Interviewer: The target is the heterocyst frequency control protein PatD from Chroococcales, possibly just one domain of it: MLPSSYKEVYQNFLEALKSLQEAEKLSTEERITAFARVEHMFQNQLLTLTDEELDPNIVSRWLPIQTELHRMFKLLATDWLFLRSSRQVSTQKERLKLFCDRIEQMSKFCRILLEETD

The starting design is an 82-residue minibinder: SDREALRREFRKIENKTSENLAKFIREQFRAAGLPEPTPEVVRILVNAVEAYAGRDGRGDFTEAQEDRVLDMLLSFFASLKD

The two are predicted to dock like this:
Amino acid sequence: MLPSSYKEVYQNFLEALKSLQEAEKLSTEERITAFARVEHMFQNQLLTLTDEELDPNIVSRWLPIQTELHRMFKLLATDWLFLRSSRQVSTQKERLKLFCDRIEQMSKFCRILLEETD
Amino acid sequence: SDREALRREFRKIENKTSENLAKFIREQFRAAGLPEPTPEVVRILVNAVEAYAGRDGRGDFTEAQEDRVLDMLLSFFASLKD
């Protein structure tokens, strides 16, 4: 079972991802702010989590998912860059879909971590 | 073709350190006639290349990982020219 402090981090991150995923309801400025919040939480909260306080059995289940979340965030940053670089409406729609799909994938991993410990 | 030229330049990188990937990316922007990328853009793209490799222990890329890198870069360059 993950410690309560870890669960709180993943819960808060999941909430930030959900807010960002509602991108079609956000203005350009609101979307920029929402992404900056997700990025800040990733860098200052998720990346600070280590295996030092975890039971080895928990580490074996947690570490692969945490590692994949790190990899997914790097790709999400790329999706974001591609989206904000798009000038044509059709390209913007395609890039928004990819961006939101990545957010959903990351959300699923967060839910797995929260559900495994509950 | 642009893809084959990009593949050749990517394969020329002897050690795919973050520094060498950054140099490669800036060179490819120049070759594509695009403005100098910001340090933020370079960092994001280097991180993406490393993410496609998964665990970056030796700088070796499988053909599939290489194709993902090429697809990403070409797609991004095309979007900047639109």

Where do the two meet?

Designer: The binder's third and fourth helices lie against a mostly helical stretch of the target. Binder Val41, Ile44, Ala48, Met72 and Phe76 cover a patch formed by target Ala77, Thr78, Leu81 and Phe82, while binder Asn47, Ala51 and Tyr52 meet target Lys74 and Leu75.

Target arginines supply the polar links: Arg71 hydrogen-bonds with the backbone of binder Ala51, Arg84 forms a salt bridge with binder Glu40, and Arg95 hydrogen-bonds with binder Ser75. All the structures and outcomes here are computed, and none has been checked by experiment.

Interviewer: Each variant is compared with the parent, the best design up to that point. What does S75D do, in the binder's fourth helix?

Designer: It is predicted to be advantageous. Where serine offers target Arg95 a hydrogen bond, aspartate makes a salt bridge along with a hydrogen bond involving the backbone. Pairing a negative side chain with the positive arginine probably explains the gain.

Nearby, binder Leu45 picks up target Phe82, while binder Ile44 loses touch with target Ala77 and binder Met72 with target Thr78. This variant becomes the parent.

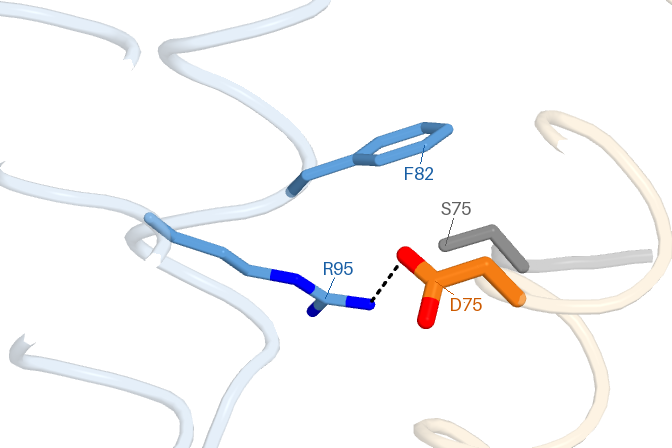
S75D beside target Phe82 and Arg95, with the old side chain in gray, the new one in orange and target residues in blue. The close-ups each come from a single predicted structure, whose polar contacts are dashed; the text counts only contacts that most of the models share.

Interviewer: How about A48S, in the third helix?

Designer: It ranks worse. Both alanine and serine rest against target Thr78, but the variant loses two of the parent's other contacts: binder Leu45 with target Phe82, and a hydrogen bond from binder Ser79 to target Arg95. A hydroxyl may be awkward in this close packing, where it gains no bond to the target.

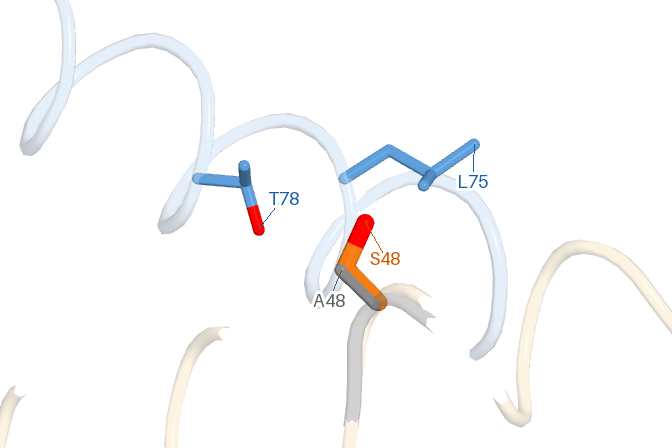
A48S with target Leu75 and Thr78.

Interviewer: And I44T, one helical turn back?

Designer: The replacement is predicted to be tolerated, ranking about level with the parent. Isoleucine lies against target Thr78 and Leu81, and threonine keeps both while adding Ala77. Both side chains branch close to the backbone, which may let the smaller one do a similar job. With no clear gain, Ile44 stays.

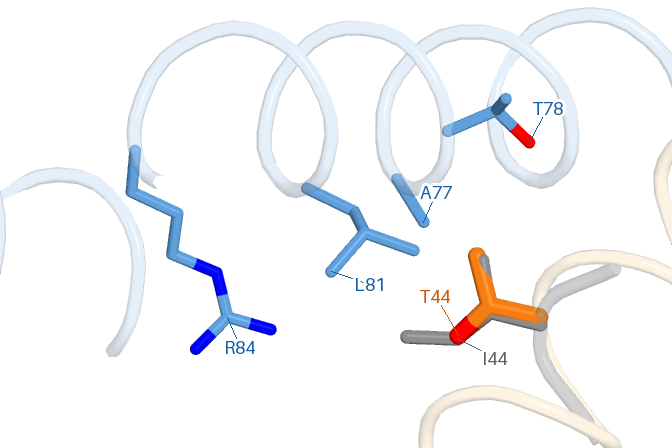
I44T among target Ala77, Thr78, Leu81 and Arg84.

Interviewer: What happens with S79Q, in the fourth helix?

Designer: Predicted binding is much weaker. Serine hydrogen-bonds to target Arg95, but with glutamine the model cannot place the binder reliably, so there are no new contacts to interpret. Glutamine can also form hydrogen bonds, though its long, flexible arm may hold the polar group in an unsuitable place.

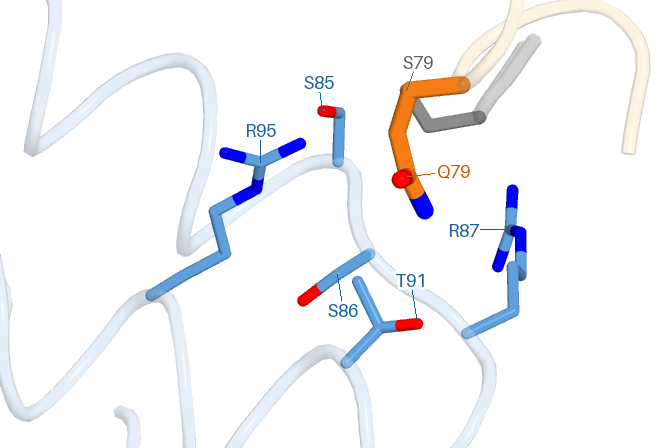
S79Q near target Ser85, Ser86, Arg87, Thr91 and Arg95.

Interviewer: Back in the third helix, how does A51M fare?

Designer: It ranks far worse. Alanine nestles against target Lys74 and Leu75, with its backbone hydrogen-bonded to Arg71. Methionine yields no dependable arrangement of the complex. My inference is that the helices approach too closely here for a long side chain.

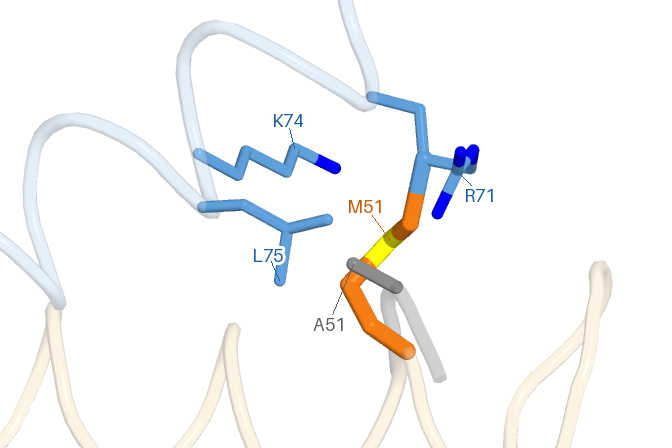
A51M with target Arg71, Lys74 and Leu75.

Interviewer: What about A51R at the same position?

Designer: This too is predicted to be severely damaging, and the binder's placement is again uncertain. Arginine would bring a positive charge beside target Arg71 and Lys74. Since neutral methionine also fares badly, though, bulk is the simpler explanation for both. The parent keeps Ala51.

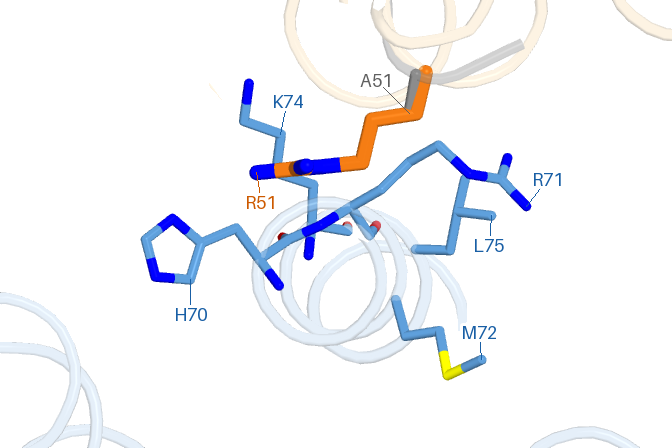
A51R laid onto the parent's pose, with target His70, Arg71, Met72, Lys74 and Leu75.

Interviewer: Returning to binder position 75, what is the effect of D75A?

Designer: The predicted effect is negative. Alanine touches target Phe82 but gives up aspartate's salt bridge and hydrogen bond with target Arg95. Binder Ser79 loses its bond to that arginine too, and binder Leu45 leaves target Phe82, although binder Ile44 regains target Ala77. A small nonpolar contact seems poor compensation for the charge pair.

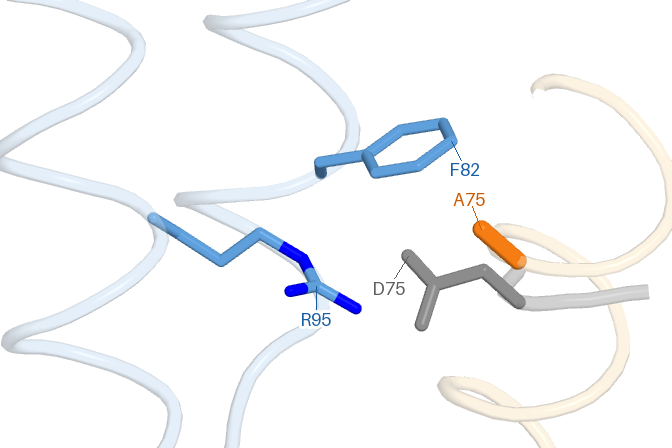
D75A with target Phe82 and Arg95.

Interviewer: And L45V, in the third helix?

Designer: That variant is much less likely to bind, by the model. Leucine reaches target Phe82 in the parent, whereas valine leaves no trustworthy complex to inspect. Valine is shorter and less suited to helices, so it may disturb the binder's own packing as well as the interface.

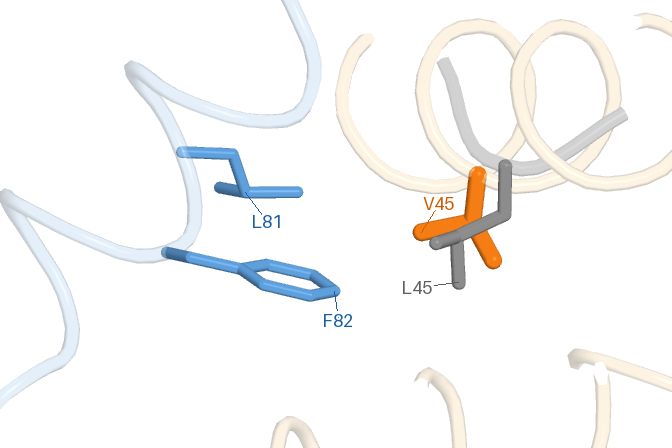
L45V with target Leu81 and Phe82.

Interviewer: E40D exchanges one acidic residue for another. How does it compare?

Designer: Predicted binding is weaker. Glutamate forms a salt bridge with target Arg84, while aspartate makes no lasting contact with the target. The charge is the same, but a side chain one carbon shorter apparently cannot span the gap.

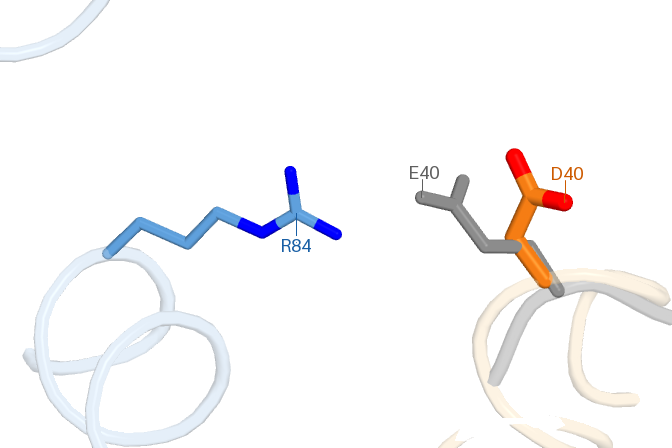
E40D with target Arg84.

Interviewer: What does the model make of D75M?

Designer: It ranks far below the parent. Methionine cannot reproduce aspartate's salt bridge with target Arg95, and no convincing binding arrangement emerges. Alanine lacks the charge too and costs less, so methionine's bulk may add a further problem. Of the residues seen at binder position 75, aspartate does best.

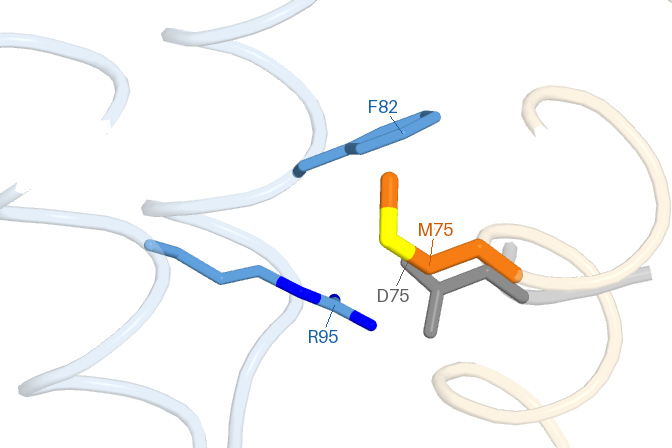
D75M with target Phe82 and Arg95.

Interviewer: How does D82Y turn out, at the binder's very end?

Designer: The replacement is predicted to be damaging. Aspartate and tyrosine each only graze target Arg87 and Gln88, in a loop, and binder Leu45 gains a contact with target Leu81. These contacts don't explain the decline, though removing a negative charge near an arginine could contribute.

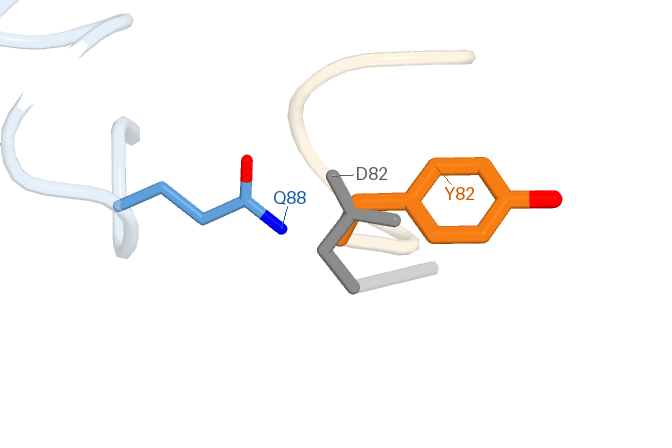
D82Y with target Gln88.

Interviewer: And Y52I, in the third helix?

Designer: This one ranks worse. Tyrosine lies against target Leu75, but isoleucine loses that contact and merely brushes target Arg71. Binder Ile44 recovers target Ala77, without rescuing the result. The ring's reach and broad face probably cover the leucine in a way a compact, branched side chain cannot.

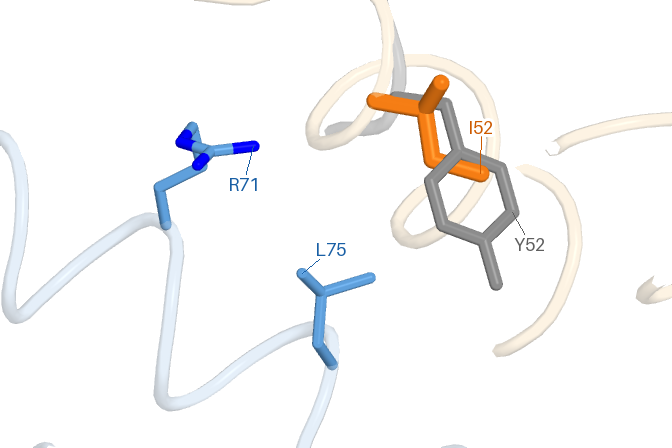
Y52I with target Arg71 and Leu75.

Interviewer: In the fourth helix, what comes of F76K?

Designer: The predicted effect is strongly negative. Phenylalanine sits against target Leu81 and Phe82, and with lysine the model finds no reliable fit. The likely trouble is that a charged group replaces a hydrophobic ring on a nonpolar patch, in a site already bordered by positive residues.

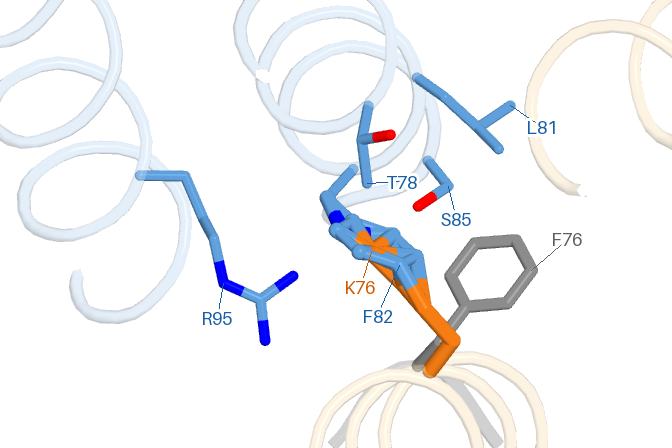
F76K among target Thr78, Leu81, Phe82, Ser85 and Arg95.

Interviewer: Further along that helix, what about L80I?

Designer: The variant is less likely to bind, by the model. Leucine only skims target Ser85, and isoleucine skims Ser85 and Arg87. Elsewhere, binder Leu45 switches from target Phe82 to Leu81, and binder Ser79 loses its hydrogen bond to target Arg95. The altered shape may shift the way the helices sit.

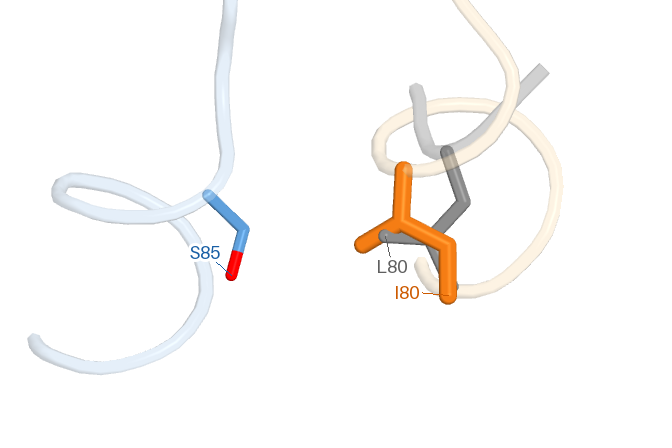
L80I with target Ser85.

Interviewer: What is the result of S79I, next door?

Designer: Predicted binding is much stronger. Serine's hydrogen bond to target Arg95 gives way to isoleucine packing against target Phe82, Ser85, Thr91 and Arg95. Binder Met72 also regains target Thr78, while binder Leu45 loses target Phe82.

Isoleucine appears to fill a hollow that serine leaves largely empty. Given glutamine's poor showing, the benefit probably comes from a compact hydrophobic shape more than from size alone. This variant, carrying S75D+S79I, becomes the parent.

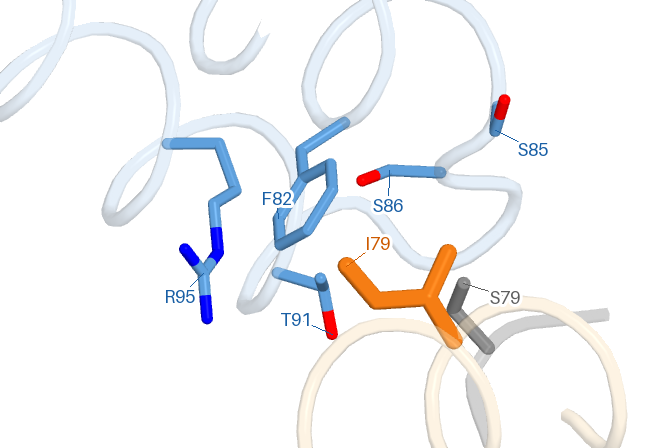
S79I among target Phe82, Ser85, Ser86, Thr91 and Arg95.

Interviewer: On that parent, how does L80F do?

Designer: It ranks far worse. Leucine now lightly touches target Ser85 and Arg87, whereas phenylalanine holds no consistent contact with the target. Binder Asp75 loses its salt bridge to target Arg95 and gains a contact with target Phe82, and binder Ile79 also parts from that arginine. The ring may unsettle the fourth helix and so disrupt its neighbours' interactions.

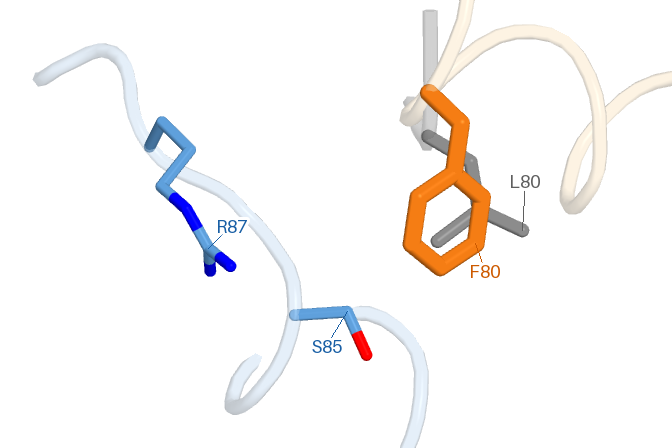
L80F with target Ser85 and Arg87.

Interviewer: And L80Y?

Designer: Here, too, predicted binding is much weaker. Tyrosine gives up leucine's light touch on target Ser85 and Arg87 and finds no stable partner on the target. So small a contact change doesn't account for so large a drop. With isoleucine and both rings faring worse, leucine's particular shape may matter for the binder's own packing.

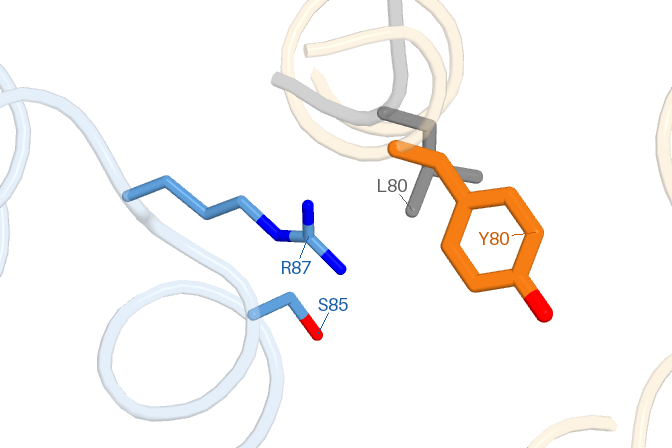
L80Y with target Ser85 and Arg87.

Interviewer: Which design comes out best overall?

Designer: The one with S75D+S79I, which ranks far better than the start and has a confidently predicted interface. In it, binder Phe76 also reaches target Ser85, and binder Asp82 meets target Gln88 and makes a backbone hydrogen bond with target Arg87.

Its sequence is: SDREALRREFRKIENKTSENLAKFIREQFRAAGLPEPTPEVVRILVNAVEAYAGRDGRGDFTEAQEDRVLDMLLDFFAILKD

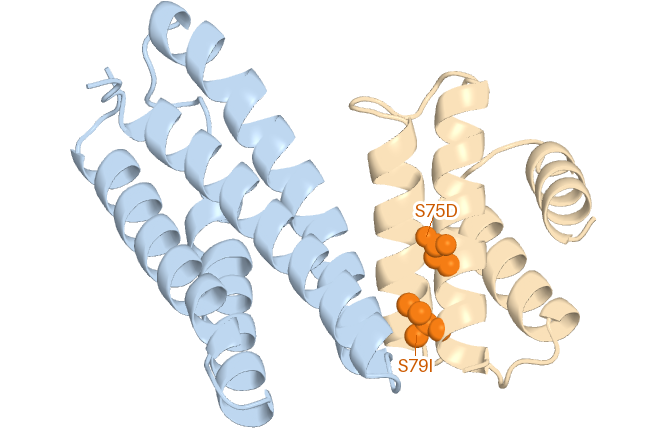
The whole final complex, with the target in pale blue, the binder in pale orange and the side chains of S75D+S79I as orange spheres.

Interviewer: So what does this target want from a binder?

Designer: The predictions favor a hydrophobic centre flanked by well-placed acids. In the centre, binder Phe76 covers target Leu81 and Phe82, with binder Val41, Ile44 and Met72 packing around it, and threonine is tolerated at position 44. A compact, branched hydrophobe at binder position 79 fits among target Phe82, Ser85, Thr91 and Arg95.

On the flanks, binder Asp75 pairs with target Arg95, and binder position 40 needs glutamate's length to reach target Arg84. Alanine suits the close approaches at binder positions 48 and 51, tyrosine at 52 covers target Leu75, and leucine is preferred at binder positions 45 and 80 despite little direct contact.

In the binder, the predictions argue most strongly against long side chains at 51, valine at 45, methionine at 75, lysine at 76, glutamine at 79 and aromatic rings at 80.